Scientist: The target is the Complex 1 LYR protein domain-containing protein from Embryophyta.

Target sequence: MAGVAAPSPTRTRELFRTLLREGRKFSNYNVREYVKRRTIEGFKENKNVSDPSALAAAYDYGVKQLEIIKRQVIVYNLYAPAVKNIMDLKISKPTTS

Starting minibinder: SEEKRKMLEFLRSPEYKEALADALVKYAKGKEPLEKVMKDAYEFQRFLTFANLGNEVSEDDPEIEEVIQEVLADVRELYIKKLEELRAQQ

In silico complex, binder last:
Amino acid sequence: MAGVAAPSPTRTRELFRTLLREGRKFSNYNVREYVKRRTIEGFKENKNVSDPSALAAAYDYGVKQLEIIKRQVIVYNLYAPAVKNIMDLKISKPTTS
Amino acid sequence: SEEKRKMLEFLRSPEYKEALADALVKYAKGKEPLEKVMKDAYEFQRFLTFANLGNEVSEDDPEIEEVIQEVLADVRELYIKKLEELRAQQ
């Protein structure tokens, strides 16, 4: 019997969905796609992990990433209206005198 | 790379620094310790950089880190000034 309980598959799926849901709150398409890709890649990297302690650690890391994403959504959506969308960075600030 | 240079030039621009400092003031509302706000600003700058550049650069790129730290120092000073201005209006 392991001394550290692995998260249930249901809890893991809920975390995945929550991360994707939070990532959709970014006001910019390219940023949303970046977060989606990173979230999917992170879960794929842990798909073959069977050790309960390693699964629990990976789950905790995901919960911490969720909290970071929530803060980044708030800051991004406050920042973005003040400047042109950076992901469309072909637009330089016009030089006007 | 050209995209990396443009991104770093943008991070150094006054308009970016002002926008980030303003967003941080609105986000923190004077309720968060300065060090926490600066950590959030650091994380945001890296997030923005790598979201824009994708796999064109290494996450360990020392030039990116150097610019982020340089810009963070400027954003810190702007944040403090803006926070003082906000408090003076209350």

All structures and outcomes here are computed predictions, not measurements.

The first step mutates the binder's glutamate 15 to tryptophan and phenylalanine 47 to asparagine. Glu15 grazes target Val83, while Phe47 nestles among target Phe26, Val31, Tyr34, Val35 and Gln72. Can this variant out-bind the starting sequence?

Colleague: No, it is predicted to fall far short, with no reliable binding pose. A small, polar asparagine probably cannot fill that largely hydrophobic pocket, though the tryptophan may contribute.

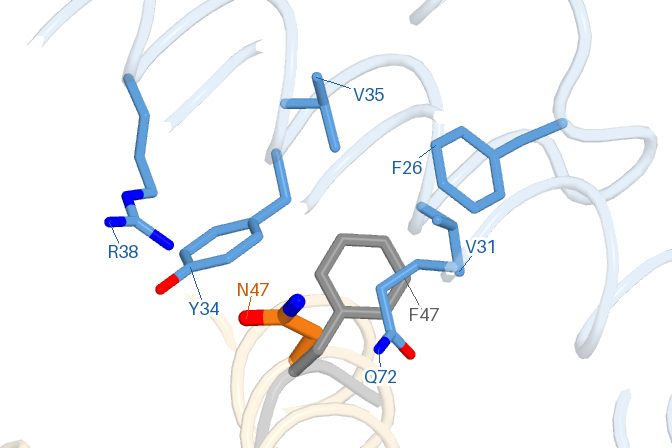
Phenylalanine 47 to asparagine, with the old side chain gray, the new one orange, and target residues including Phe26, Val31 and Tyr34 blue. The close-ups each come from a single predicted structure, whose polar contacts are dashed; the text follows the consensus of the predictions, so the two can differ.

Scientist: Next come methionine 7 to valine and leucine 20 to proline. Met7 has no consistent contact, and Leu20 brushes target Val75 and Tyr79. Tell me whether the variant gains or loses affinity.

Colleague: It loses much of its predicted affinity and cannot be placed with confidence. Proline lacks the backbone hydrogen a helix needs, so disruption of the binder's second helix is the likelier cause.

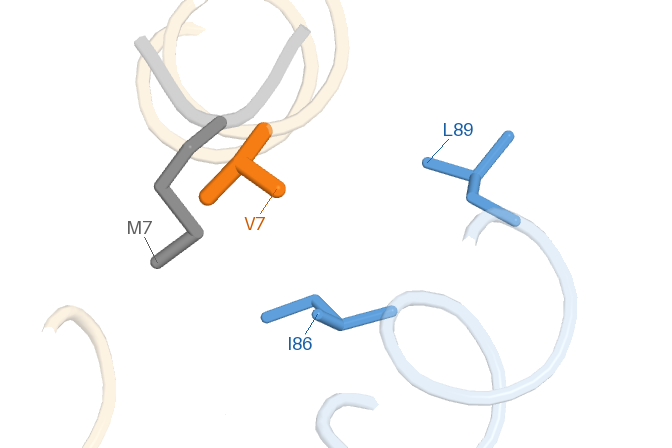
Methionine 7 to valine, with target Ile86 and Leu89.

Scientist: Take glutamate 15 to arginine with phenylalanine 44 to arginine. Glu15 skims target Val83, and Phe44 rests against target Val75, Tyr76 and Tyr79. Comment on whether this favours or disfavours binding.

Colleague: It strongly disfavours modelled binding, and no dependable pose emerges. Burying a charge where an aromatic ring sits is probably costly, although the two mutations aren't separated.

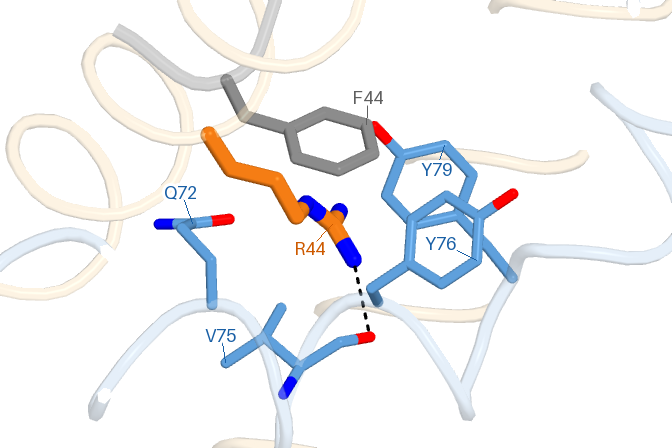
Phenylalanine 44 to arginine, with target Val75, Tyr76 and Tyr79.

Scientist: What about lysine 26 to tyrosine with asparagine 52 to leucine? Lys26 touches target Leu78, and Asn52 touches target Met87. Can this beat the parent sequence, our best so far?

Colleague: No, predicted binding is far weaker. Without a trustworthy pose, the contacts don't explain why.

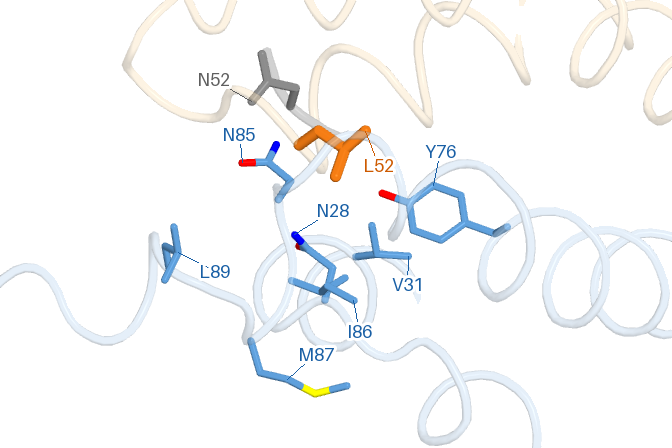
Asparagine 52 to leucine, with target Val31, Tyr76 and Met87.

Scientist: This step changes phenylalanine 10 to isoleucine and aspartate 40 to isoleucine. Phe10 lies on target Val83 and Ile86, and Asp40 forms a salt bridge with target Arg71. Does it gain or lose affinity?

Colleague: It gains predicted affinity and becomes the parent sequence. Ile10 meets target Leu89, while Ile40 touches Arg71 without the charge pairing. Binder Ala51 picks up target Val31, and binder Glu59 hydrogen-bonds to target Tyr34, though some packing on target Val75 and Tyr79 goes. The helices may settle better overall, but neither mutation can be credited alone.

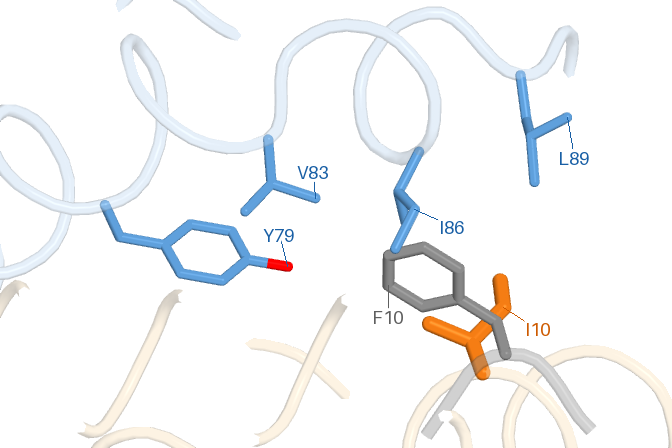
Phenylalanine 10 to isoleucine, with target Val83, Ile86 and Leu89.

Scientist: Now we have isoleucine 40 back to aspartate, and phenylalanine 47 to leucine. Ile40 leans on target Arg71, and Phe47 on target Phe26, Tyr34, Val35 and Gln72. Does that favour or disfavour binding?

Colleague: It favours binding in the prediction, and both mutations carry forward. Asp40 regains its salt bridge and makes a backbone hydrogen bond with target Gln72. Leu47 occupies the same pocket, trading target Val35 for Val31. Given the asparagine variant, the pocket seems to need a hydrophobic side chain, though not necessarily a ring.

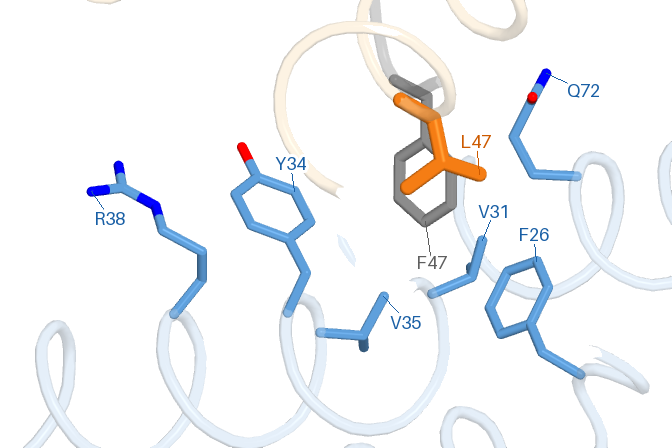
Phenylalanine 47 to leucine, with target Phe26, Val31, Tyr34 and Gln72.

Scientist: Consider glutamate 3 to serine and lysine 6 to arginine. Neither first-helix residue holds a steady contact now. Can this variant out-bind the parent sequence?

Colleague: No, it is predicted to roughly tie, so the parent sequence stays. Ser3 grazes target Met87, and Arg6 hydrogen-bonds to the target backbone at Met87 and Leu89. Those bonds may merely replace bonds to water.

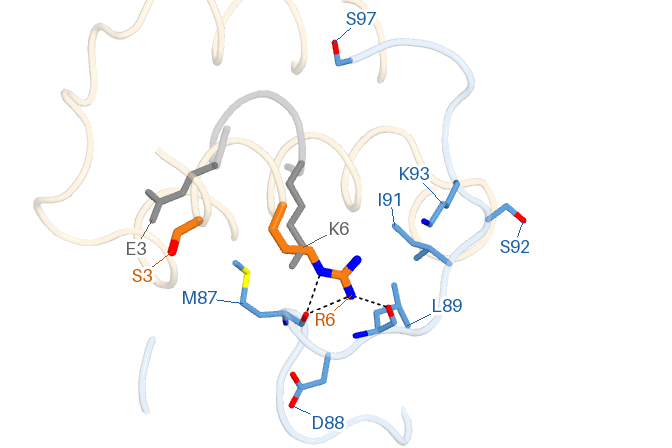
Lysine 6 to arginine and glutamate 3 to serine, with target Met87 and Leu89.

Scientist: Then come glutamate 2 to asparagine and alanine 51 to lysine. Glu2 has no regular partner, while Ala51 sits against target Val31 and Tyr34. Tell me whether affinity rises or falls.

Colleague: Computed affinity falls sharply, leaving no convincing pose. A long, charged lysine probably doesn't fit where alanine's methyl group does, though that mutation isn't isolated.

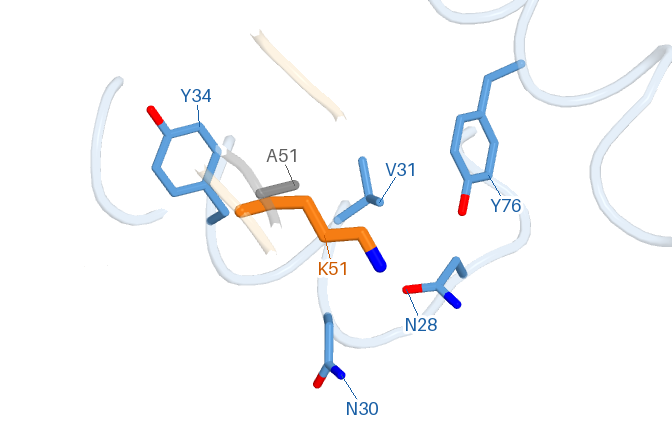
Alanine 51 to lysine, with target Asn30, Val31 and Tyr34.

Scientist: Here is tyrosine 27 to isoleucine alone. The ring lies across target Arg71, Ile74 and Val75. Comment on whether this favours binding.

Colleague: It disfavours predicted binding. Ile27 keeps Ile74 and Val75 and reaches target Leu78, but leaves Arg71, which pairs with binder Glu32. Binder Leu24 also loses Val75. A short, branched side chain may cover this surface less well than tyrosine.

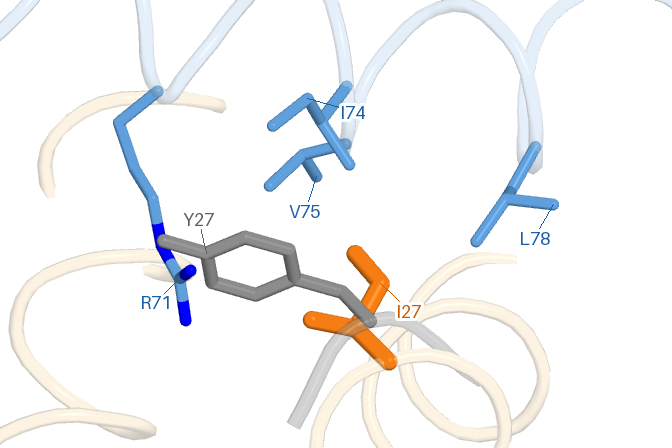
Tyrosine 27 to isoleucine, with target Arg71, Ile74, Val75 and Leu78.

Scientist: Suppose we pair glutamate 15 to phenylalanine with tyrosine 27 to tryptophan. Glu15 currently lacks a stable contact, and Tyr27 covers target Arg71, Ile74 and Val75. Can this out-bind the parent sequence?

Colleague: No, it is expected to fall far short. Phe15 reaches target Val83 and Trp27 keeps tyrosine's partners, so the contacts don't account for the loss.

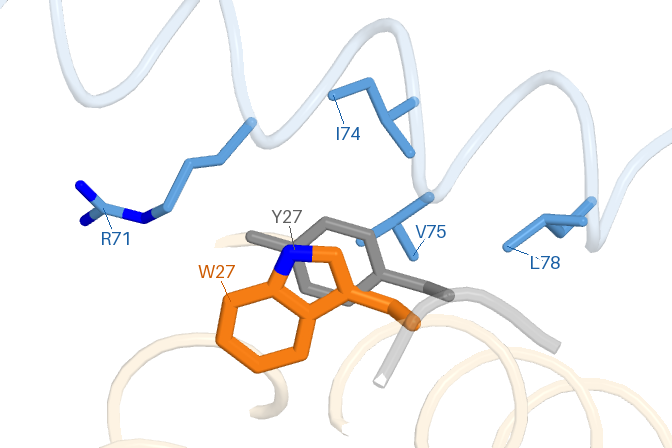
Tyrosine 27 to tryptophan, with target Arg71, Ile74 and Val75.

Scientist: This step is phenylalanine 50 to valine, at a third-helix position touching target Tyr34. Does the variant gain or lose affinity?

Colleague: It loses a great deal of modelled affinity. Val50 still touches Tyr34, but presumably offers much less surface than a ring. Valine is also a poorer helix former.

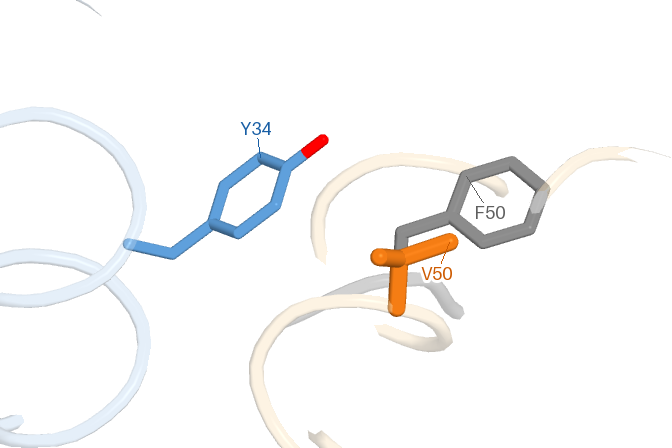
Phenylalanine 50 to valine, with target Tyr34.

Scientist: Take alanine 23 to tyrosine with leucine 48 to tyrosine. Ala23 tucks against target Leu78 and Tyr79, while Leu48 only brushes target Tyr76 and Tyr79. Is binding favoured or disfavoured?

Colleague: It is heavily disfavoured in the prediction. Tyr23 contacts Tyr79 and hydrogen-bonds to the backbone of target Val75, and Tyr48 meets target Met87. The pose shifts, taking binder Tyr16 and Ala19 off Tyr79. The added bulk may push the helices out of place.

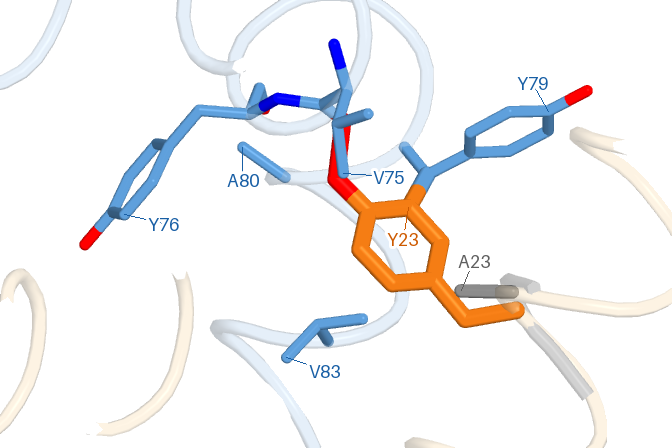
Alanine 23 to tyrosine, with the old binder overlaid on the new pose, beside target Val75 and Tyr79.

Scientist: How about leucine 48 to arginine alone, replacing that light contact with target Tyr76 and Tyr79? Can it out-bind the parent sequence?

Colleague: No, the predictions are about level, so it isn't kept. In a shifted pose, Arg48 hydrogen-bonds with both tyrosines and forms a salt bridge with target Asp88. The cost of stripping water from its charge may cancel those gains.

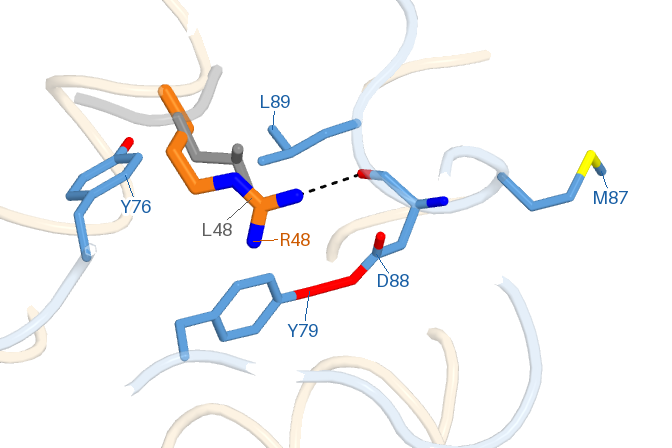
Leucine 48 to arginine, with target Tyr76, Tyr79 and Asp88.

Scientist: Next are tyrosine 16 to leucine and asparagine 52 to valine. Tyr16 rests on target Tyr79, and Asn52 now hydrogen-bonds to target Asn30. Tell me whether this gains or loses affinity.

Colleague: Predicted affinity drops steeply. Leu16 keeps Tyr79 and adds target Ile86, but Val52 loses the hydrogen bond and scarcely reaches target Ile91. Both variants that make position 52 hydrophobic fare badly, hinting that asparagine matters, but each carries another mutation.

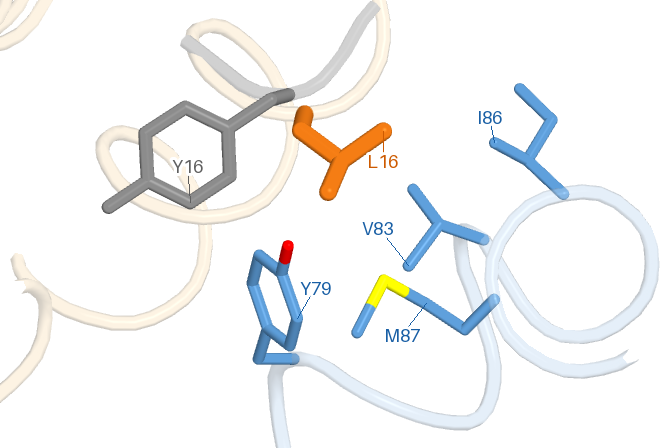
Tyrosine 16 to leucine, with target Tyr79 and Ile86.

Scientist: Now aspartate 40 to lysine joins glutamate 59 to aspartate. Asp40 bonds with target Arg71 and Gln72, and Glu59 with target Tyr34 and Arg38. Comment on whether binding is favoured or disfavoured.

Colleague: Neither, by the prediction, so the parent sequence stands. The pose shifts, with Lys40 lying along target Arg71 and Val75 and keeping the backbone bond with Gln72. Asp59 retains the Arg38 salt bridge but loses Tyr34. New packing may offset the lost charge pair at position 40.

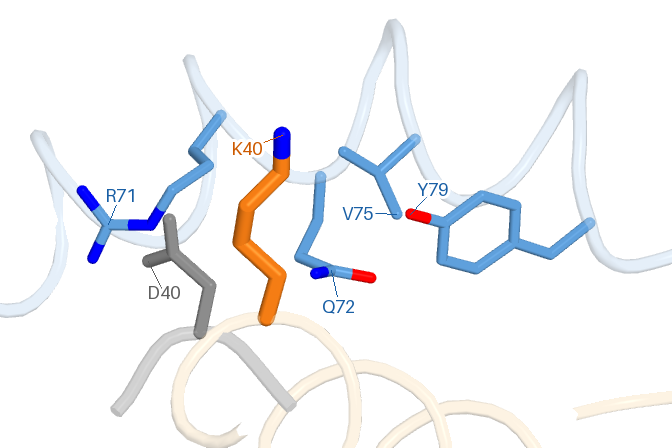
Aspartate 40 to lysine, with target Arg71, Gln72 and Val75.

Scientist: Consider leucine 48 to glutamine, where the leucine again just skims target Tyr76 and Tyr79. Can this variant out-bind the parent sequence?

Colleague: Yes, it is predicted to, and it becomes the new parent sequence. Gln48 fits against target Tyr76 and Met87. As the pose shifts, binder Tyr16 moves from target Tyr79 to Val83 and Met87, and binder Glu15 reaches target Ile86. Glutamine may suit this spot by offering reach without arginine's charge or tyrosine's bulk.

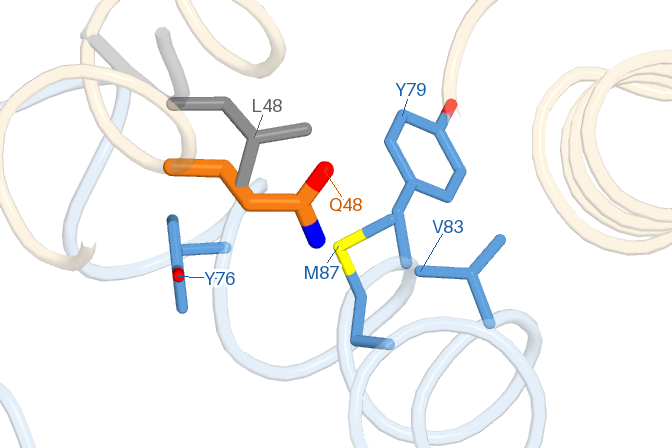
Leucine 48 to glutamine, with target Tyr76 and Met87.

Scientist: This step is aspartate 40 to methionine. Asp40 now touches target Val75, besides its bonds with Arg71 and Gln72. Is affinity gained or lost?

Colleague: Much of the computed affinity is lost. The binder adopts a different pose, where Met40 has no lasting contact. The missing salt bridge can't be the whole explanation, since isoleucine and lysine are tolerated here in earlier combinations.

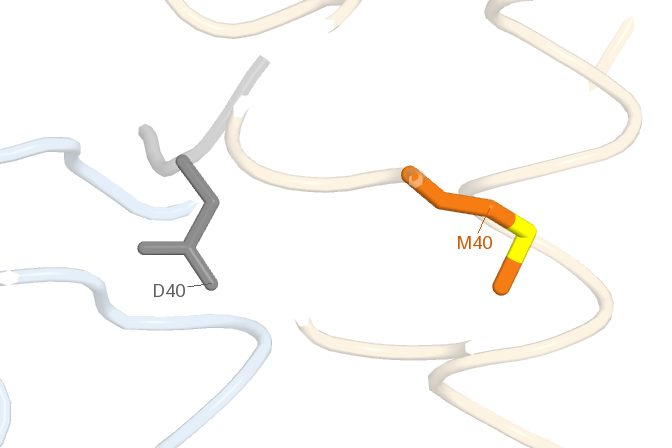
Aspartate 40 to methionine, with the old binder overlaid on the new pose and no target residue near enough to draw.

Scientist: Take glutamate 15 to phenylalanine with asparagine 55 to tryptophan. Glu15 lies against target Ile86, and Asn55, in a loop, hydrogen-bonds to target Arg37. Does this favour or disfavour binding?

Colleague: It disfavours modelled binding. Phe15 finds no steady partner, Trp55 touches Arg37 without the hydrogen bond, and binder Tyr16 slips back to target Tyr79. Either mutation could be responsible.

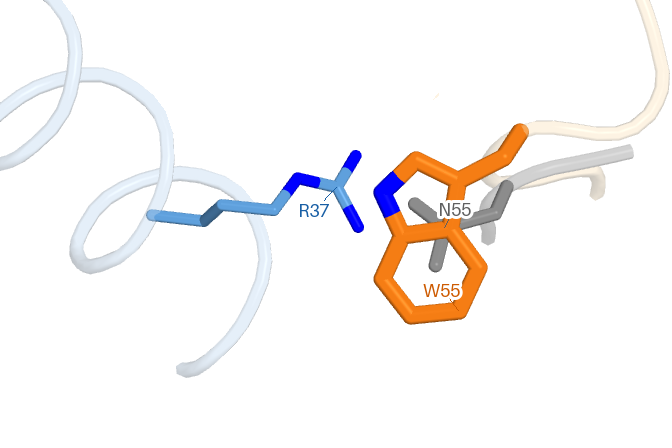
Asparagine 55 to tryptophan, with target Arg37.

Scientist: What about lysine 6 to phenylalanine with glutamate 59 to tryptophan? Lys6 grazes target Ile91, while Glu59 bonds with target Tyr34 and Arg38. Can this out-bind the parent sequence?

Colleague: No, it roughly ties in the prediction and isn't carried forward. Phe6 contacts target Lys90, Ile91 and Lys93, while Trp59 rests on Arg38 without glutamate's polar bonds. The gain and loss may balance.

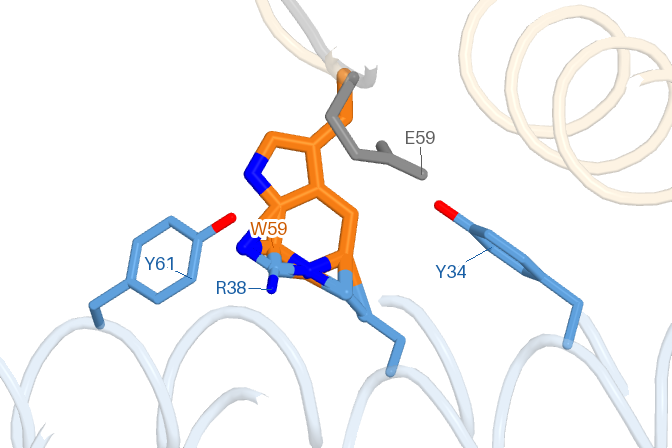
Glutamate 59 to tryptophan, with target Tyr34, Arg38 and Tyr61.

Scientist: Which design ranks highest overall?

Colleague: The one combining phenylalanine 10 to isoleucine, phenylalanine 47 to leucine and leucine 48 to glutamine. It is predicted to bind far better than the start, with a confidently modelled interface.

Its sequence is: SEEKRKMLEILRSPEYKEALADALVKYAKGKEPLEKVMKDAYEFQRLQTFANLGNEVSEDDPEIEEVIQEVLADVRELYIKKLEELRAQQ

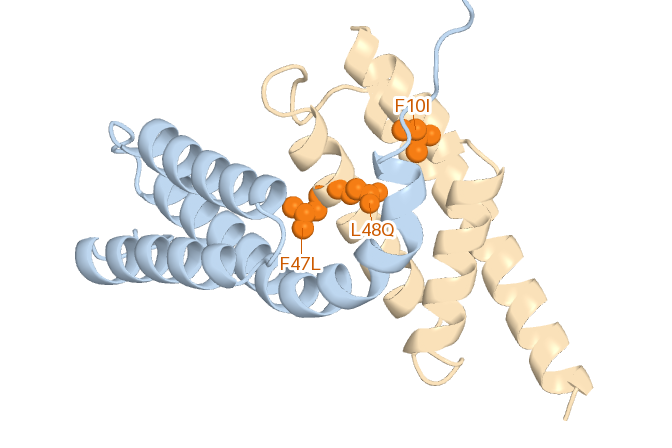
The final complex, with the target pale blue, the binder pale orange, and side chains that differ from the start as orange spheres.

Scientist: So what does this target want from a binder?

Colleague: The predictions favour a hydrophobic face on the binder's third helix: Phe44 against target Tyr76 and Tyr79, Leu47 in the pocket of target Phe26, Val31 and Tyr34, and aromatic Phe50 and small Ala51 against that same Tyr34. Beside them, neutral Gln48 spans target Tyr76 and Met87.

On the other helices, they favour small Ala23 and aromatic Tyr27 on target Tyr79, with Ile10 and Tyr16 around target Met87. Polar residues line the edge, with binder Asp40, Asn55 and Glu59 meeting target Arg71, Arg37 and Arg38 respectively, though neither salt bridge looks indispensable.

Single mutations argue against isoleucine at binder position 27, methionine at 40 and valine at 50. Less certainly, paired mutations warn against proline at 20, bulk at 15 or 23, charge at 44 or 51, a small polar residue at 47 and hydrophobic residues at 52. Extra contacts alone don't guarantee better predicted binding.